Interviewer: The starting design is an 86-residue minibinder against a YbhB/YbcL family Raf kinase inhibitor-like protein from Alphaproteobacteria.

The target sequence is: MRWTGKPRDSGGCHHAAMSDAFGDNEAVPVKFTKDGYNTSPPFSWGGLPDGTRELALVFEGVTPATHEPWVHWLVYKIPADAEDLPSGFKHAREPEEPMHVLQGSNGLGNVGYDGPSGTVGRTYRYRIRLFALDRAMDLEPGLDWKTFERAIKGHVLDQAELHARYERPG

The starting binder is: SNPKLPALVIALPDLREDVNDIEEAKASGKVSKKKIQKMIKDAKKAFKKAQKQFKALQKEPGALTKGQSKALARHLKALQRYFSKQ

Predicted starting complex, target first:
């Protein structure tokens, strides 16, 4: 819940990334999963690094050992003056609602949000990363994670992480 | 769409968590080498099944979009690299 480059502050609110729908290391509500409405969750942030021009967010399945995350959502060209992403983005390359952003391709090669799923009774681990970028990136919509990650390399001022879980109800 | 695609999509997060479980067991130092080898064997079996499902989908015209085929191939290649080291 804090930017990785900043020490924990005992007295202030330095939560870099959070969701109104679930807390850090909490379950993703069913409505944001394939078992519900498969709607993108809301996210909010604060304490952006100085010099932030643009933000990006990736919601991914945790796979450290394979170095290839399963991407559930890649959203970028988020304005630096935004304080949140509302829920319910349409599956478009450049949606206008609820906010004007660009969306990348997910783990199935489709554009936009594609929520958690899995086997009944098994628990799955997810990570949401928020990137503060030092410039407005001139990128096309629809990028896959590998292409996007390469394009922003060297332009990330800091990142923040939020962790989540999902267990498909029986 | 082809019913093998939903089965493959469900299998991939299970394989992801199998890999995570194997690596956690190794790192803990509290799981026997024999049990870790069984976890690897079971995960490899599930991985081979997922590869077979993907190959079948690739052979059926129109079963996968180009984007789906590229994305799934990339994830399966990453798993192949992992399991080849096990």
């Amino acid at each position: 819940m804090r930017w990785t480059g900043k020490p924990r502050d005992s007295g202030g609110c330095h939560h870099a990334a959070m969701s109104d729908a679930f807390g850090d290391n909490e379950a993703v509500p069913v409505k944001f999963t394939k078992d519900g409405y498969n709607t993108s969750p809301p996210f909010s942030w604060g304490g952006l690094p100085d010099g932030t021009r643009e933000l990006a967010l990736v919601f991914e399945g945790v796979t450290p050992a394979t170095h290839e995350p399963w991407v559930h959502w890649l959203v970028y060209k988020i304005p630096a003056d935004a304080e949140d992403l509302p829920s319910g983005f349409k599956h478009a390359r450049e949606p206008e609602e609820p906010m004007h952003v660009l969306q990348g391709s997910n783990g199935l090669g489709n554009v936009g949000y594609d929520g958690p799923s899995g086997t009944v009774g098994r628990t799955y681990r997810y990570r949401i990363r928020l990137f503060a970028l030092d410039r407005a990136m001139d990128l096309e919509p629809g990028l896959d994670w590998k292409t996007f990650e390469r394009a922003i390399k060297g332009h990330v001022l800091d990142q923040a992480e939020l962790h989540a879980r999902y267990e498909r109800p029986g | 769409s082809n019913p093998k695609l939903p089965a493959l999509v469900i299998a991939l997060p299970d394989l992801r968590e199998d890999v995570n479980d194997i690596e956690e067991a190794k790192a803990s130092g509290k799981v026997s080498k024999k049990k870790i080898q069984k976890m690897i064997k079971d995960a490899k079996k599930a991985f081979k099944k997922a590869q077979k499902q993907f190959k079948a989908l690739q052979k059926e015209p129109g079963a996968l979009t180009k984007g789906q085929s590229k994305a799934l191939a990339r994830h399966l290649k990453a798993l192949q690299r992992y399991f080849s080291k096990q």

How does the binder sit?

Designer: Every structure and binding effect I describe comes from computation, and none is a laboratory measurement. The binder rests on its first and third helices. Along helix 1, Asp14, Glu17, Asp18, Asp21 and Glu24 form an acidic stripe that makes salt bridges with the target's Arg122 and Arg125. On helix 3, Arg74 pairs with the target's Glu68 and Asp144. Both helices also lean on the target's Trp70 and Leu108. Each candidate is compared with its parent, the best design up to that point.

Interviewer: What does R16F do in helix 1?

Designer: It is predicted to be harmless, with no gain, so the parent stays. Binder Arg16 lies along the target's Gly61, Val62 and Thr63, while phenylalanine meets Thr63 and Thr66. Elsewhere, some contacts form and others disappear. A large uncharged ring can apparently stand in for arginine, which suggests that the positive charge is dispensable here.

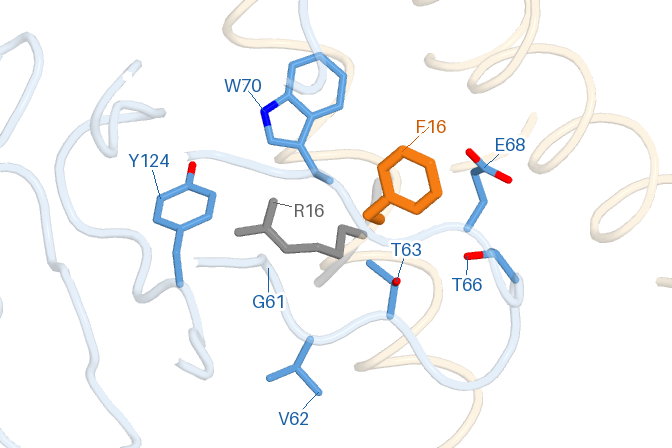
R16F is shown with the old side chain gray, the new one orange and target residues blue, including Gly61, Val62, Thr63 and Thr66. Only one of the repeated predictions is pictured each time, with dashes for its possible hydrogen bonds; the text goes by what most predictions agree on, which may be fewer bonds.

Interviewer: And V19M, a turn further along?

Designer: Computed binding goes up, and this candidate becomes the parent. Valine only grazes the target's Ala65 and Thr66, whereas methionine settles against Pro64 and His67 in the same loop. Its longer, flexible side chain probably spans a gap that valine cannot. Neighbors adjust too, with binder Arg16 reaching target Tyr126 and binder Glu23 shifting to target Pro64.

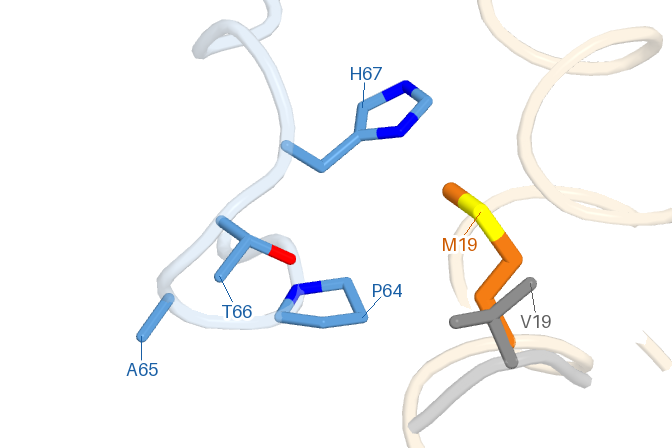
V19M appears beside the target's Pro64, Ala65, Thr66 and His67.

Interviewer: How does N20Y fare next door?

Designer: The calculation disfavors it. Binder Asn20 hydrogen-bonds to the backbone of target Val62. Tyrosine stays against the target's Val62 and Arg125 and adds Pro64, but gives up that bond. I infer that a short, well-placed amide is worth more here than extra surface, and Asn20 remains.

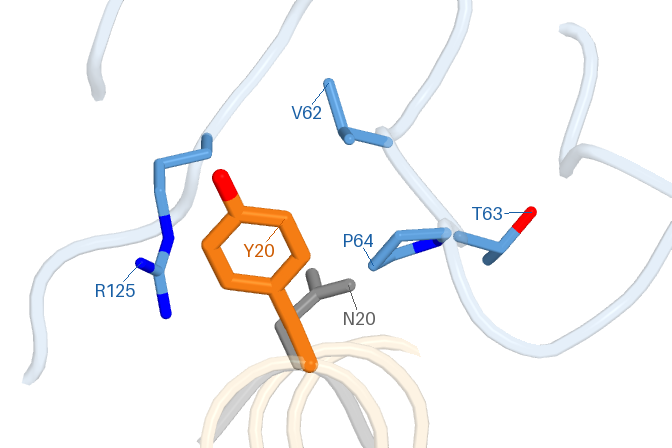
N20Y is drawn with the target's Val62, Thr63, Pro64 and Arg125.

Interviewer: Over in helix 3, what about Q68M?

Designer: The predicted effect is neutral, and glutamine is kept. Both side chains merely skim the target's Leu108 and Asn110. Making a residue more hydrophobic presumably offers little when it is hardly buried against its partner.

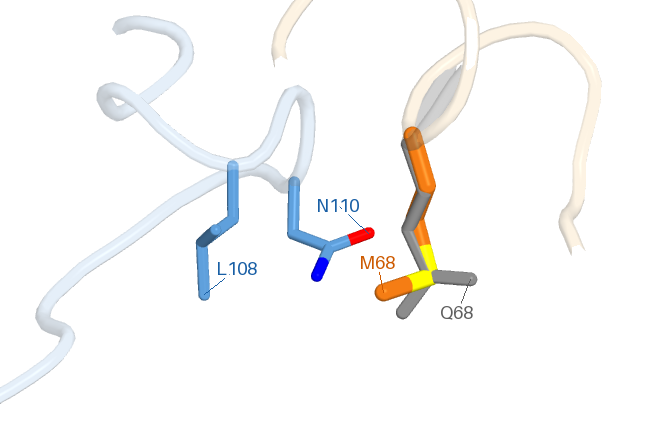
Q68M is shown near the target's Leu108 and Asn110.

Interviewer: What happens with G67K, just before it?

Designer: Computed binding holds about level, so the parent is unchanged. Glycine sits at the fringe of the target's Leu108 and Gly109. Lysine makes fuller contact with Gly109 but brings its positive charge near target Arg93, and the two effects may cancel.

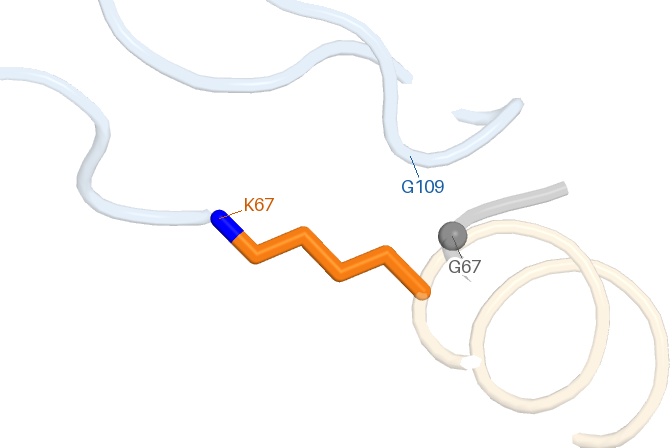
G67K appears with the target's Gly109.

Interviewer: Back in helix 1, how does R16V compare?

Designer: This substitution is predicted to be harmful and is dropped. In this parent, Arg16 stretches across the target's Gly61, Val62, Thr63 and Trp70 and hydrogen-bonds to Tyr126. Valine scarcely reaches Val62 and Thr63, and nearby binder residues lose packing as well. Since phenylalanine is tolerated in the starting design, the likely problem is size more than charge. Valine's branching also suits helices poorly.

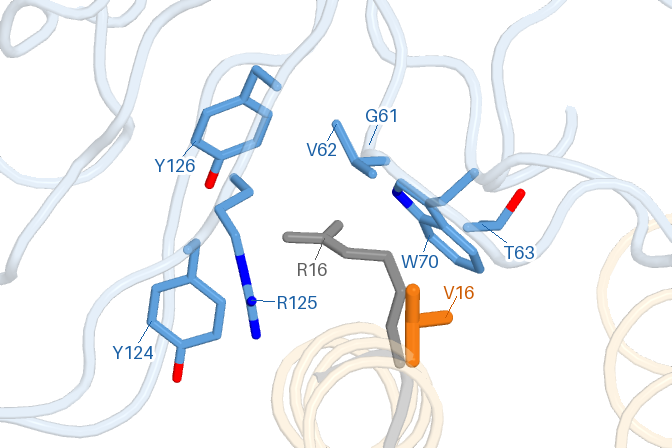
R16V is drawn among target residues including Gly61, Val62, Thr63, Trp70 and Tyr126.

Interviewer: What does R74K do in helix 3?

Designer: The calculation has no real preference, so arginine stays. Either residue makes a salt bridge with target Asp144 in this parent, suggesting that a positive charge on a long side chain is enough for that pairing.

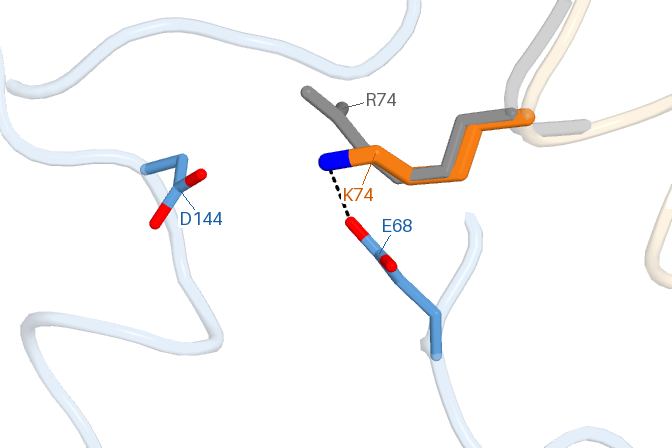
R74K is shown with the target's Glu68 and Asp144.

Interviewer: And L12T in helix 1?

Designer: It is predicted to be harmless, but is not carried forward. Threonine rests against target Trp70 just as leucine does. A smaller, partly polar residue preserves the contact, so the position seems undemanding.

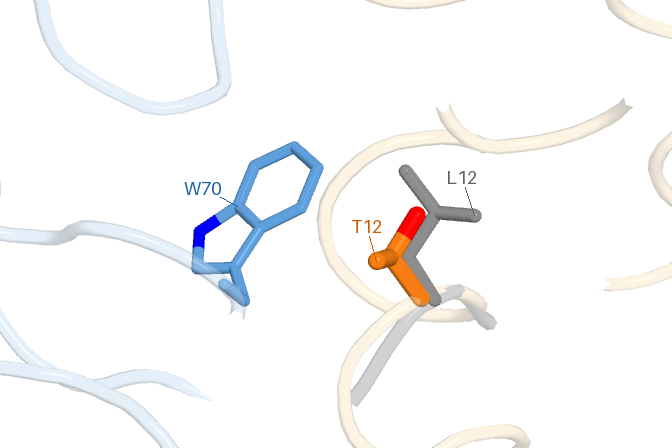
L12T appears beside the target's Trp70.

Interviewer: How about L79M, late in helix 3?

Designer: Computed binding hardly moves, and leucine remains. Binder Leu79 touches target Trp70, while methionine only brushes target His67. Giving up the tryptophan contact has no clear cost, so this position probably contributes little.

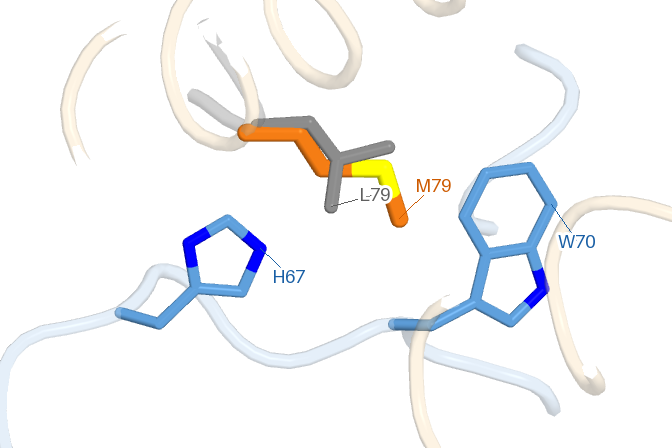
L79M is drawn with the target's His67 and Trp70.

Interviewer: Returning to binder position 68, what comes of Q68Y?

Designer: The predicted effect is negative, so Gln68 stays. Tyrosine lies against target Leu108, which glutamine and methionine only skim. Meanwhile, binder Arg16 loses its hold on target Tyr126, and binder Glu17 loses packing with target Arg125. The bulky ring may shift how the binder sits, but the contacts do not settle the cause.

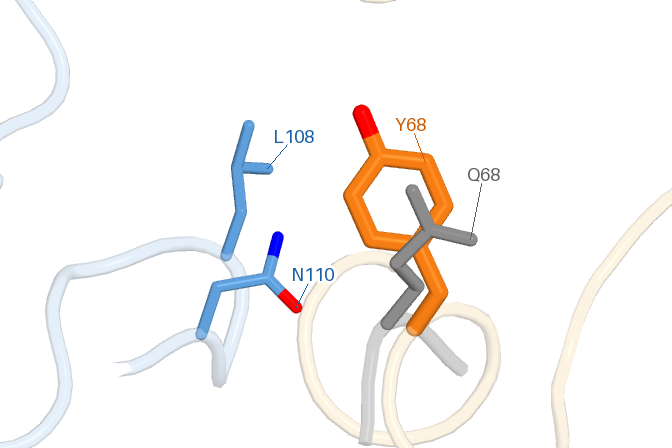
Q68Y is shown beside the target's Leu108 and Asn110.

Interviewer: What about H75D, in the same helix?

Designer: Computed binding goes down, and histidine is retained. Binder His75 fits against the target's Trp70 and Gly107 and hydrogen-bonds to the Gly107 backbone. Aspartate keeps only the Trp70 contact, and binder Arg16 rearranges too. Losing the backbone bond while placing a negative charge against an aromatic surface plausibly accounts for the drop.

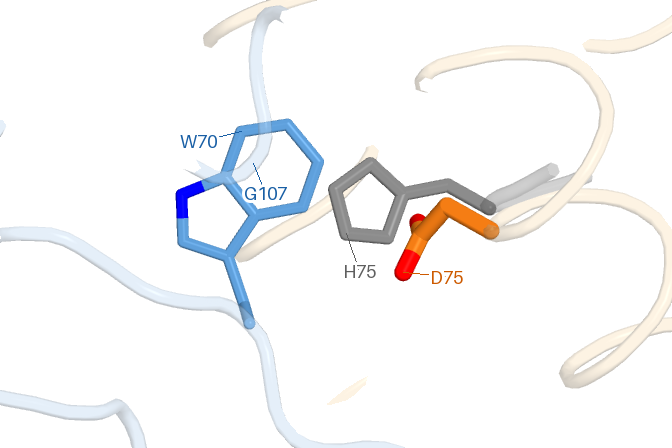
H75D appears with the target's Trp70 and Gly107.

Interviewer: How does P13Y turn out in helix 1?

Designer: It is favored by the calculation and joins Met19 in the new parent. Proline contacts only target Tyr124. Tyrosine keeps that partner, extends to the target's Trp70, His72 and Ser117, and hydrogen-bonds to Lys34. A ring with a polar tip seems well suited to this mixed aromatic and polar site, and replacing proline may also relax the helix.

Binder Arg16 and Glu17 lose the same contacts here as with Q68Y, so those losses alone are a poor guide to an outcome.

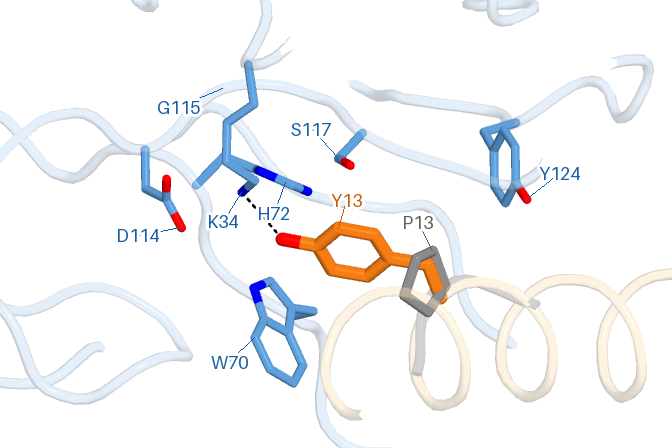
P13Y is drawn among target residues including Lys34, Trp70, His72, Ser117 and Tyr124.

Interviewer: What does the adjacent substitution D14N do?

Designer: Its predicted effect is neutral, and aspartate stays. Asparagine gives up the salt bridge with target Arg122, but preserves the hydrogen bonds to the target's Thr119 and Tyr124, along with the bond from its own backbone to Arg122. Hydrogen bonding appears to matter more than charge here, perhaps because other binder acids still pair with that arginine.

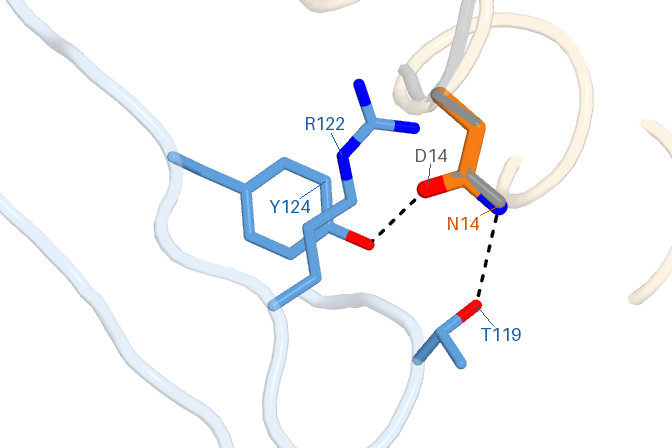
D14N is shown with the target's Thr119, Arg122 and Tyr124.

Interviewer: And R74K, now on the parent containing Tyr13?

Designer: Again it is predicted to be harmless, and is not adopted. Here binder Arg74 bridges to the target's Glu68 and Asp144, but also lies against positively charged Lys146. Lysine keeps only the Asp144 bridge. Shedding an attraction and a repulsion together may leave the balance unchanged.

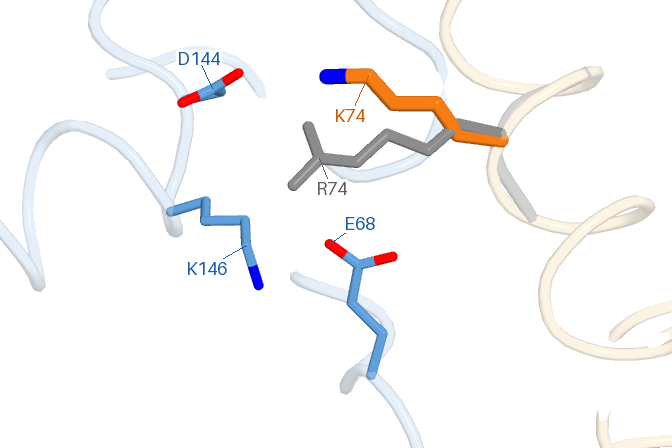
R74K appears with the target's Glu68, Asp144 and Lys146.

Interviewer: What happens with L12K in helix 1?

Designer: Computed binding stays about the same, so leucine is kept. Lysine also lies against target Trp70, presumably using the hydrocarbon part of its side chain. Together with the threonine candidate, this suggests that quite different residues can supply that contact.

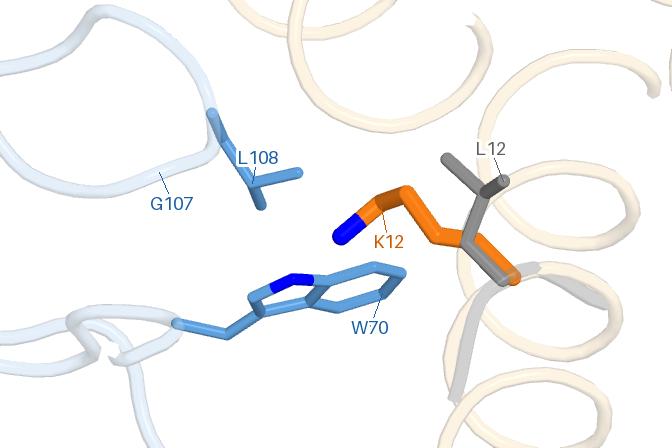
L12K is drawn near the target's Trp70, Gly107 and Leu108.

Interviewer: How does E17D fare, further along that helix?

Designer: It is disfavored by the calculation, and glutamate stays. Binder Glu17 rests on target Tyr124 and holds Arg125 through both a salt bridge and a hydrogen bond to its backbone. Aspartate bridges to the target's Arg122 and Arg125 but loses the backbone bond, while binder Asp21 loses its own bridge to Arg122. The charge is identical, so the reach of one extra methylene group probably makes the difference.

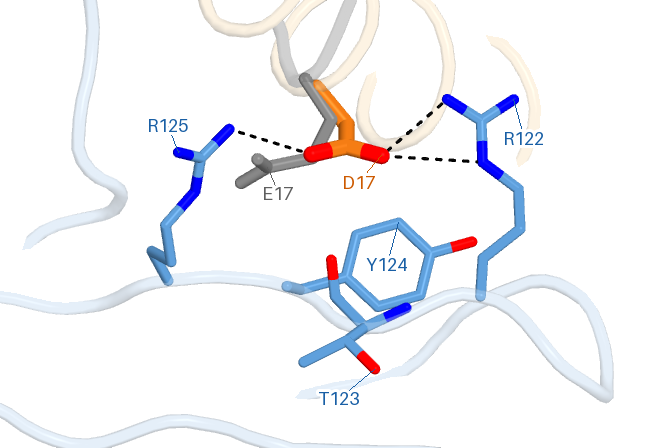
E17D is shown with the target's Arg122, Thr123, Tyr124 and Arg125.

Interviewer: Which design comes out best overall?

Designer: The one carrying P13Y/V19M. Its computed binding is far better than that of the starting design, and its interface is predicted with confidence.

Its sequence is: SNPKLPALVIALYDLREDMNDIEEAKASGKVSKKKIQKMIKDAKKAFKKAQKQFKALQKEPGALTKGQSKALARHLKALQRYFSKQ

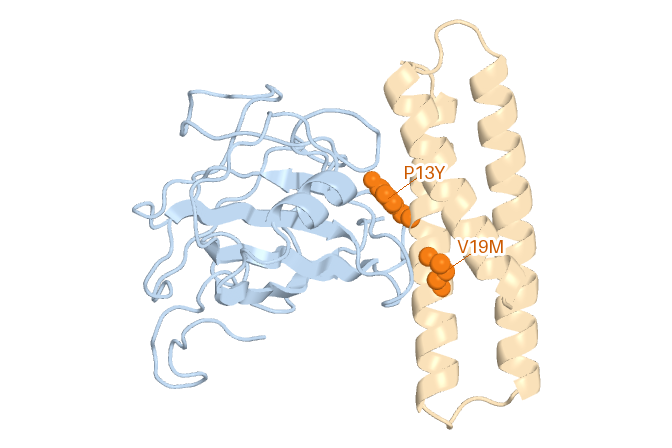
The whole final complex is shown with the target pale blue, the binder pale orange and the P13Y/V19M side chains as orange spheres.

Interviewer: So what does this target want from a binder?

Designer: The predictions favor helix 1 side chains that reach into the target's loop-rich surface. That means tyrosine at binder position 13, combining aromatic packing with a hydrogen bond, and a long, flexible hydrophobic residue such as methionine at 19, against the target's Pro64 and His67. Binder position 16 appears to need bulk, with arginine or phenylalanine serving.

They also favor keeping the hydrogen bonds to the target's backbone made by binder Glu17, Asn20 and His75. The acidic stripe remains opposite the target's Arg122 and Arg125, although binder position 14 accepts a neutral amide that keeps its hydrogen bonds. Arginine and lysine both work at binder position 74, and positions 12, 67 and 79 tolerate the substitutions tried without a predicted gain.

The changes to avoid in the binder, by these predictions, are a short branched residue at 16, a shortened acid at 17, aspartate at 75 and tyrosine at 20 or 68. Added size is favored where it finds new target surface while leaving the backbone hydrogen bonds in place, as at 13 and 19, but a new contact alone does not guarantee a gain.